# Antibody Fv variants against ClpS

The target is the bacterial ATP-dependent Clp protease adapter protein ClpS.

Target sequence: MSKDSAKHSAIFHSIAGHAGDDDWDQSHGDEDYDDGLAVEEDKPKLKPPRQYKVMVMNDDYTPMEFVVQVLMTFFAMDNAKATRVMMSVHTKGRGICGTFSHEIAETKVDQVNEFSRINQHPLMCTMEEA

Starting Fv, with heavy chain (HC) and light chain (LC) each numbered sequentially: VH: QVQLVQSGAEVKKPGASVKVSCKASGYTFTSHFIHWVRQAPGQGLEWMGYIDPLFILTKYAQNFQDRVTMTRDTSISTAYMELSRLRSDDTAVYYCARFYFRRNGMKFDYWGQGTTVTVSS VL: DIVMSQSPSSLSASVGDRVTITCKSSQSIYDSDIDQNILAWYQQKPGKSPKLLIYWASNLESGVPDRFSGSGSGTDFTLTISSLQPEDFATYYCQQLYDGFTFGQGTKLEIK

The two are predicted to dock like this:
Amino acid sequence: MSKDSAKHSAIFHSIAGHAGDDDWDQSHGDEDYDDGLAVEEDKPKLKPPRQYKVMVMNDDYTPMEFVVQVLMTFFAMDNAKATRVMMSVHTKGRGICGTFSHEIAETKVDQVNEFSRINQHPLMCTMEEA
Amino acid sequence: QVQLVQSGAEVKKPGASVKVSCKASGYTFTSHFIHWVRQAPGQGLEWMGYIDPLFILTKYAQNFQDRVTMTRDTSISTAYMELSRLRSDDTAVYYCARFYFRRNGMKFDYWGQGTTVTVSS
Amino acid sequence: DIVMSQSPSSLSASVGDRVTITCKSSQSIYDSDIDQNILAWYQQKPGKSPKLLIYWASNLESGVPDRFSGSGSGTDFTLTISSLQPEDFATYYCQQLYDGFTFGQGTKLEIK
């Protein structure tokens, strides 16, 4: 097992909404760990994986407090931020929940949609390439 | 008609705990967050934290993080704030406030009457 | 944390005067997605809980007299009382709700 095979999947599951700001939090020390030898001037740098925006869509039936709870629970937003994102759903038709690698974005979308369905709300979560 | 009615004044010694209640009426208790704010004598307002009564999501201001617990009992529409390991500088009036968050505003629209906590040796 | 700084810390004025109180945030509290500045103003009389006057920087809360108004954007905000009444002598606080829920230190308005 080689360090160079650490493809890095740069998958870091620090899924954050973020306390206090709209920025996506990417701290995974990505897979660019390196416990090895680190001399790669002429090697291609690892590219971050393609990023996907995850968002929730406006509808006329999902309670506002449920949307705020989704944002706080699944995207680690603070209440002030979650409230503002929930309000942007109403003003812009959708609210940006964060930006993630493909696998993480899919997981977030699936989690939110399942949670909404279990709670019998029509809230839709989607993703698109950033 | 929205009201937040808080428990009565408390006198405590250093090292004790205090638990303040905030009973809500006139609205659906679980539809709004409850925030706690304190005010030491002659001082300004200091935000302490909040609870979502529906899902029990809490956040505490950093300087209270290790001493405060916010809870609720939905069957009696009541939020609680408990502060432990009291010090003399915890002497203050403690308020609960409702956080309104709808398309037309974000605001602390209703406040409890305040609970005076006095911590003295 | 966003720091809210009010000025002046206190002032004296007479009934009928026009008064302005300022509040500055350490960073912008304007949200472009909802086109609002996430700032509130409160009035507090001695021994009473705070009372909301203004939210989103300029929206007057229901039941608040229209002699109160709010203005400003980004980091600089002003509360104006156009003609003071006896009941307006109180302490006034601004609050940001953009990132956290921090208050300014207050401005005490006293009768001259």

All structures here are computer models, and the effects on binding are predicted from them rather than measured.

1. HC R103T, in CDR-H3, leaves predicted affinity about the same. The binder shifts on the target, and threonine touches the same ClpS residues as arginine, M64 and H90. The long, charged side chain therefore seems dispensable, but the starting design remains the best so far.

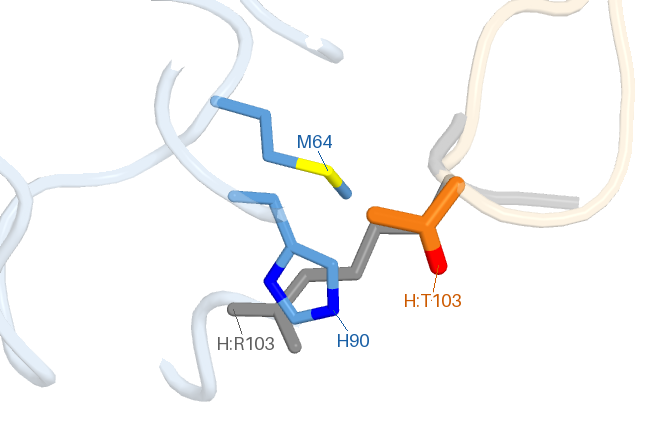
HC R103T near target M64 and H90, with the old binder laid onto the new pose (old side chain gray, new orange, target residues blue). Here and below, any dashes link polar atoms that lie close in one sampled model; only those that persist from model to model count as bonds in the text.

2. HC M106R, also in CDR-H3, is expected to hurt binding severely. Methionine lies against target T83, R84 and M87, whereas the arginine variant cannot be placed reliably. A flexible nonpolar chain probably suits this patch better than a positive charge beside target R84.

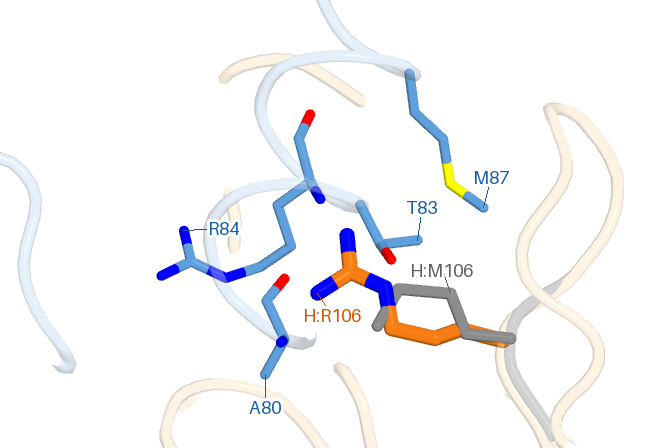
HC M106R overlaid on the earlier pose, with target A80, T83, R84 and M87.

3. With HC Y50K, in CDR-H2, computed binding goes down sharply. Tyrosine rests against target M72 and N79 and hydrogen-bonds to the latter's backbone. The variant's placement is uncertain, but lysine plausibly cannot replace a broad ring that holds a hydroxyl in position.

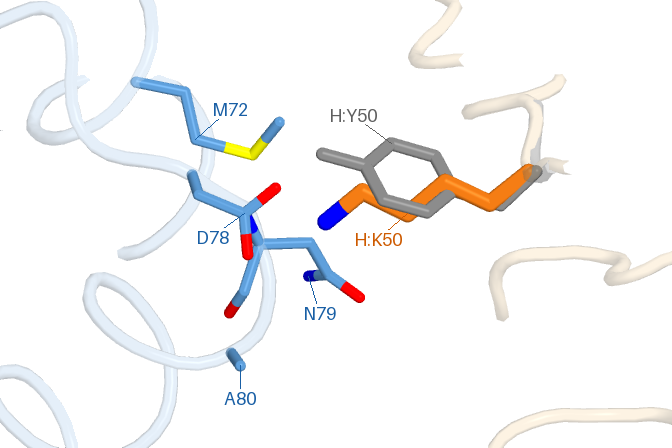
HC Y50K overlaid on the earlier pose, with target M72, D78, N79 and A80.

4. HC K59N, further along CDR-H2, is predicted to diminish binding greatly. Lysine forms a salt bridge with target D78, which the shorter, neutral asparagine cannot make. That loss is the likely cause, although the variant yields no dependable structure.

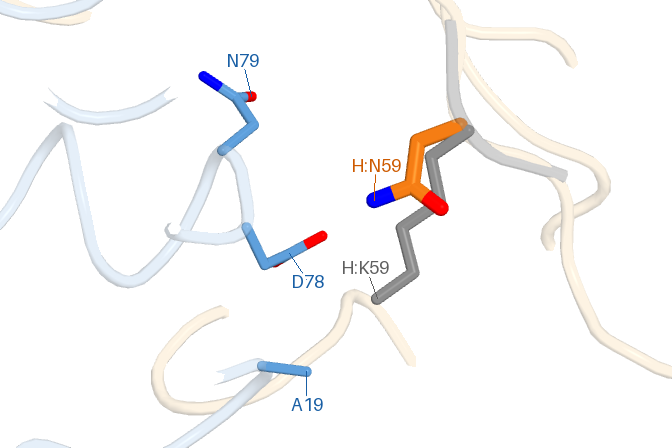
HC K59N overlaid on the earlier pose, with target A19, D78 and N79.

5. LC F101I, in CDR-L3, underperforms badly in silico. Phenylalanine sits against target N79 and A80, and with isoleucine the binding arrangement becomes unclear. Both side chains are hydrophobic, so the ring's reach and flat shape may be what matters.

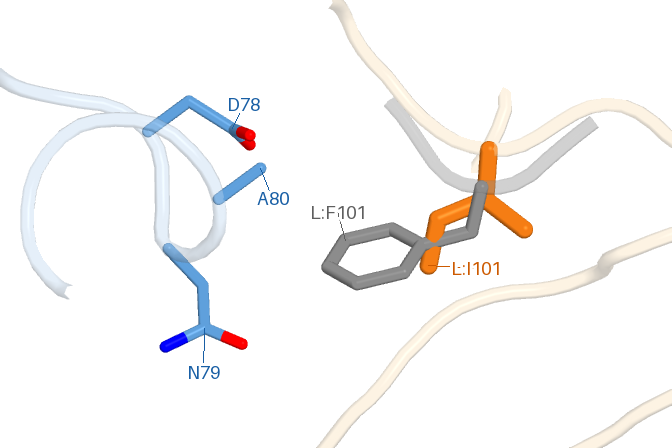
LC F101I overlaid on the earlier pose, with target D78, N79 and A80.

6. With LC L97F, in the same loop, predicted affinity decreases. Leucine only grazes target A80, and the variant has no trustworthy placement, so the contacts explain little. A larger ring might crowd the neighbouring loops.

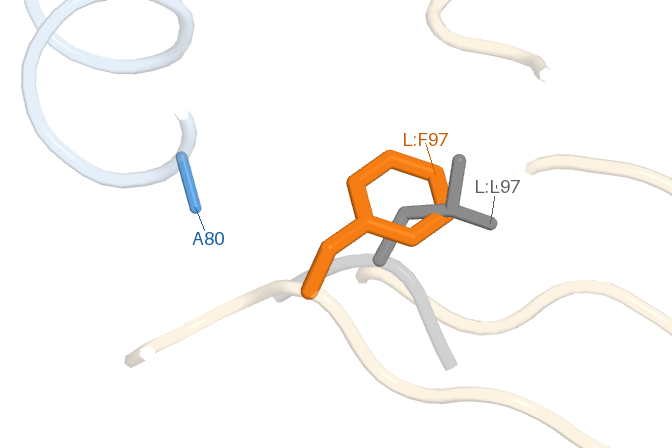
LC L97F with target A80.

7. HC K59Y, in CDR-H2, is expected to hurt binding considerably. The variant's geometry is unresolved, but tyrosine lacks the charge that pairs lysine with target D78. Having more reach than asparagine apparently does not compensate.

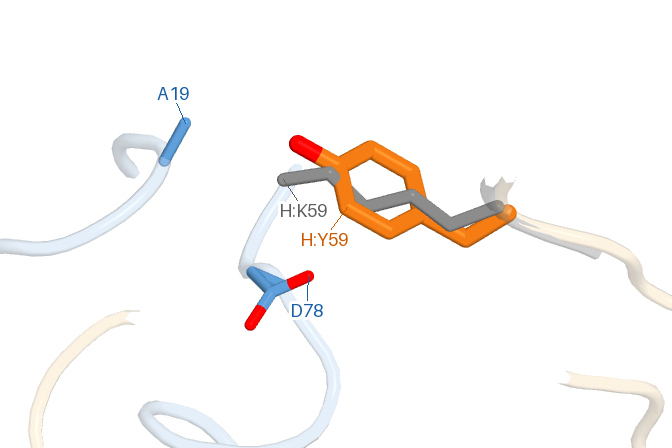
HC K59Y overlaid on the earlier pose, with target A19 and D78.

8. HC F33T, in CDR-H1, is predicted to boost binding. Phenylalanine touches target V68, M72 and N79, while threonine keeps only N79 and hydrogen-bonds to it. The binder also shifts, so that HC D52 hydrogen-bonds to target Q69 and HC M106 reaches target A80. The smaller polar residue may let the surrounding loops settle more favorably. This becomes the best design so far.

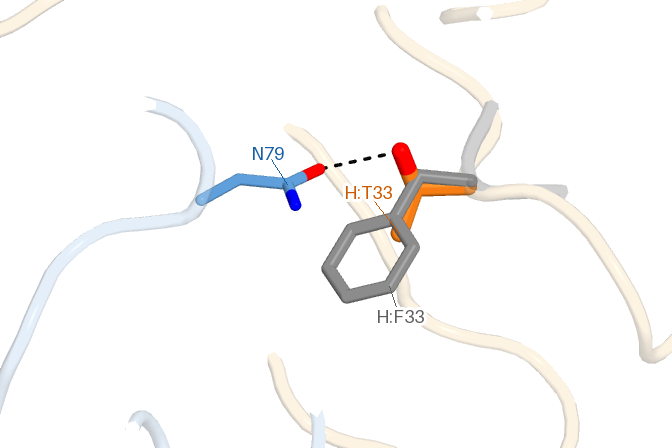
HC F33T with target N79, the old binder laid onto the new pose.

9. When LC F101R is added in CDR-L3, computed binding goes down steeply. The ring that meets target N79 and A80 is removed, and no reliable arrangement emerges. Although acidic target D78 is nearby, a positive charge seems a poor substitute for an aromatic surface here.

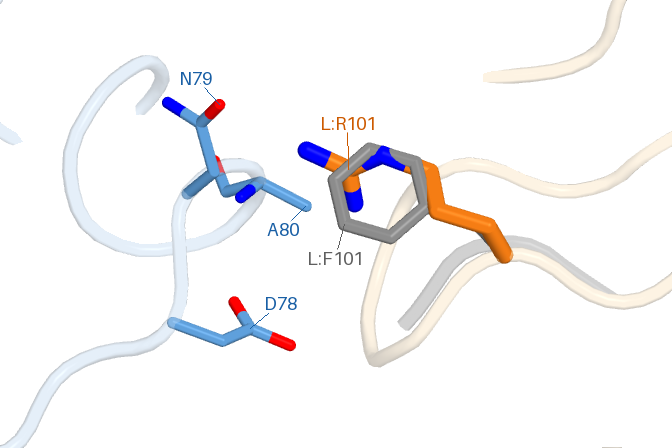
LC F101R overlaid on the earlier pose, with target D78, N79 and A80.

10. HC T58I, in CDR-H2, outperforms the best design so far in silico. Neither residue touches ClpS consistently, although HC F99 regains a contact with target T83 seen in the starting design. Direct contacts do not explain the gain, which could come from a subtle adjustment of the loop. HC F33T/T58I is carried forward.

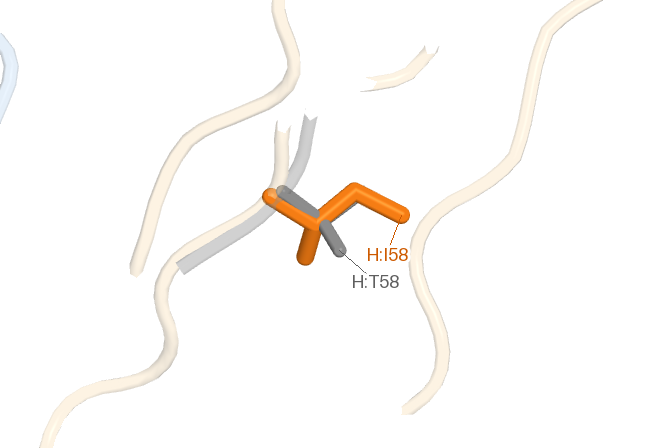
HC T58I, with no target residue close enough to be drawn.

11. With HC F55P, also in CDR-H2, predicted affinity decreases markedly. In the best design so far, phenylalanine nestles against target F66, Q69 and F115. The variant cannot be positioned with confidence. Proline removes the aromatic ring and restricts the backbone, and either effect could be responsible.

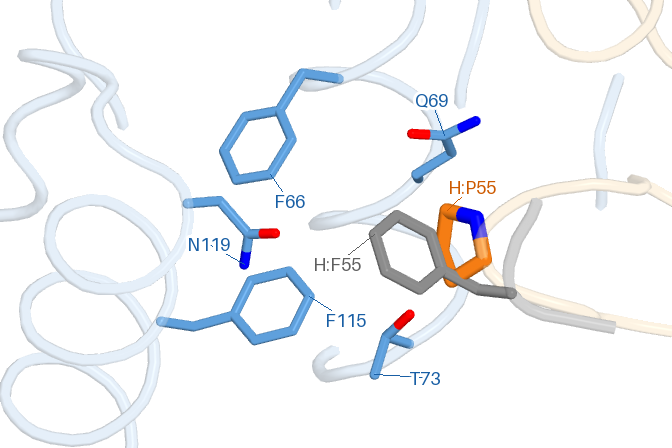
HC F55P overlaid on the earlier pose, with target F66, Q69, T73, F115 and N119.

12. LC F101Y, in CDR-L3, leaves computed binding essentially level. The ring trades its contact with target N79 for D78, keeps A80, and hydrogen-bonds to D78 and the A80 backbone. As the binder shifts, HC F99 moves from target T83 to A80 and LC I34 reaches target R84, while HC L57 and HC K59 lose their packing against target Q69 and D78, respectively. Gains and losses appear to cancel, and the change is not kept.

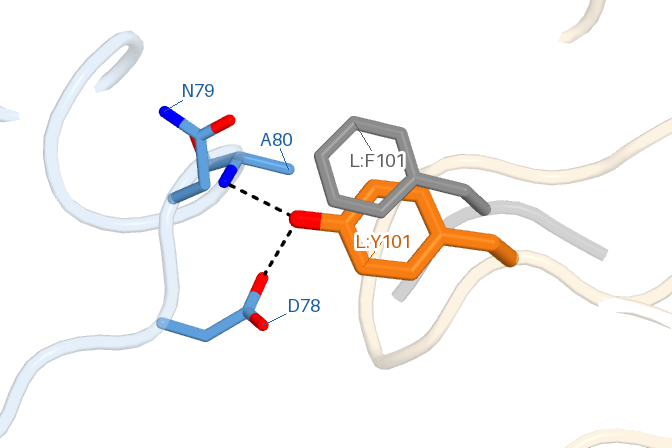
LC F101Y with target D78, N79 and A80.

13. LC I34Q, in CDR-L1, is predicted to diminish binding substantially. Isoleucine leans against M87 and S88 on a target helix. The variant gives no clear structure, but polar glutamine is probably a poorer partner for that methionine.

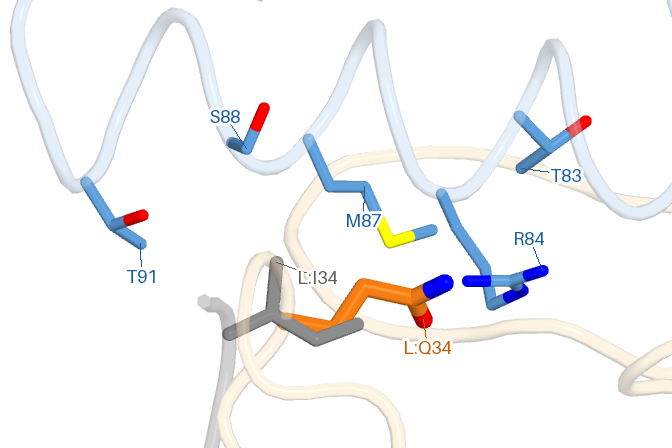
LC I34Q overlaid on the earlier pose, with target T83, R84, M87, S88 and T91.

14. HC K59L, in CDR-H2, underperforms by a wide margin in silico. Leucine offers a hydrocarbon surface but no salt bridge to target D78, and the placement is again uncertain. Polar, aromatic and aliphatic replacements all fare poorly, which points to lysine's charge as the important feature.

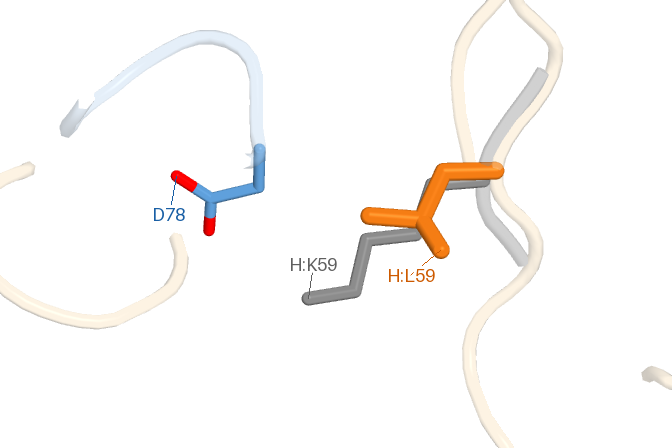
HC K59L overlaid on the earlier pose, with target D78.

15. HC R102D, in CDR-H3, is expected to help binding. In the best design so far, arginine contacts target M64 and forms a salt bridge with target E65, whereas aspartate merely brushes target M64 and M87. These contacts do not account for the improvement. Perhaps accommodating the long arginine costs more than its salt bridge returns. The change is kept, giving HC F33T/T58I/R102D.

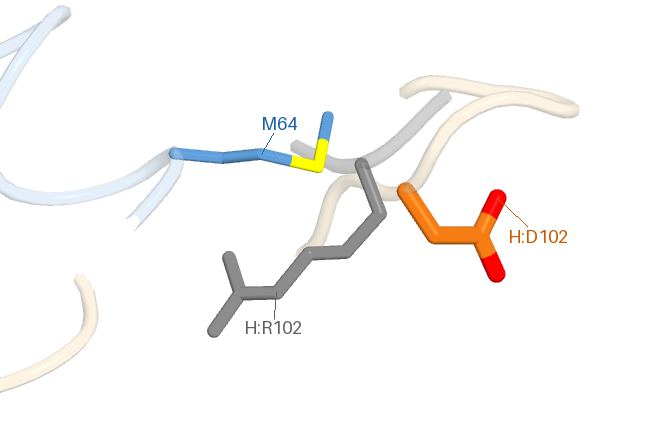
HC R102D with target M64, the old binder laid onto the new pose.

16. With LC I38W, in CDR-L1, computed binding goes down a long way. Tryptophan keeps isoleucine's contact with target R84 and adds target M87. However, HC M106 and LC D31 lose their packing against target R84, and HC R103 loses target M64. The bulky ring seems to gain its contact at other residues' expense, and the change is dropped.

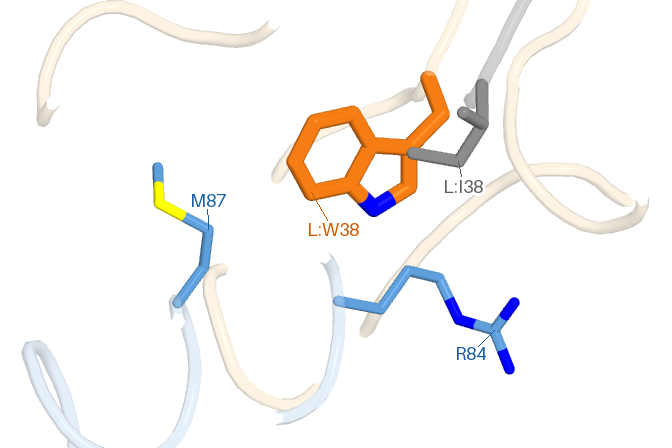
LC I38W with target R84 and M87.

The best design overall carries HC F33T/T58I/R102D, and its predicted binding is far better than that of the starting design.

Final sequence: VH: QVQLVQSGAEVKKPGASVKVSCKASGYTFTSHTIHWVRQAPGQGLEWMGYIDPLFILIKYAQNFQDRVTMTRDTSISTAYMELSRLRSDDTAVYYCARFYFDRNGMKFDYWGQGTTVTVSS VL: DIVMSQSPSSLSASVGDRVTITCKSSQSIYDSDIDQNILAWYQQKPGKSPKLLIYWASNLESGVPDRFSGSGSGTDFTLTISSLQPEDFATYYCQQLYDGFTFGQGTKLEIK

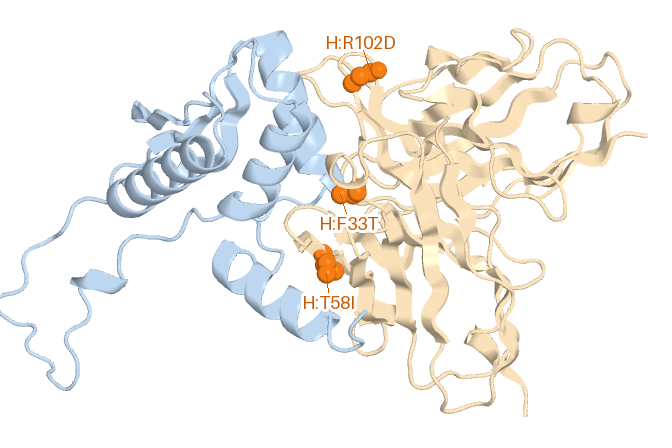
The final complex, with ClpS pale blue, the binder pale orange and the side chains of HC F33T/T58I/R102D as orange spheres.

The predictions favor a binder that grips ClpS at D78, N79 and A80 and covers the flanking helices. That central stretch calls for a positive lysine at HC 59, tyrosine at HC 50, a small hydrogen-bonding residue such as threonine at HC 33, and phenylalanine or tyrosine at LC 101.

On one flank, HC F55 and HC F101 lay aromatic rings against the target, the first at Q69 and F115 and the second around M64, V68 and M86. On the other, target R84 and M87 suit the medium-sized nonpolar side chains of HC M106, LC I34 and LC I38, while LC D31 supplies a salt bridge to the arginine. The models also prefer isoleucine at HC 58 and aspartate at HC 102, for reasons the contacts leave open.

The predictions argue against neutralizing HC 59, removing the aromatic rings at HC 50, HC 55 or LC 101, and placing arginine at HC 106 or glutamine at LC 34. They also disfavor bulky rings at HC 33, LC 38 and LC 97, even where a ring touches more of the target.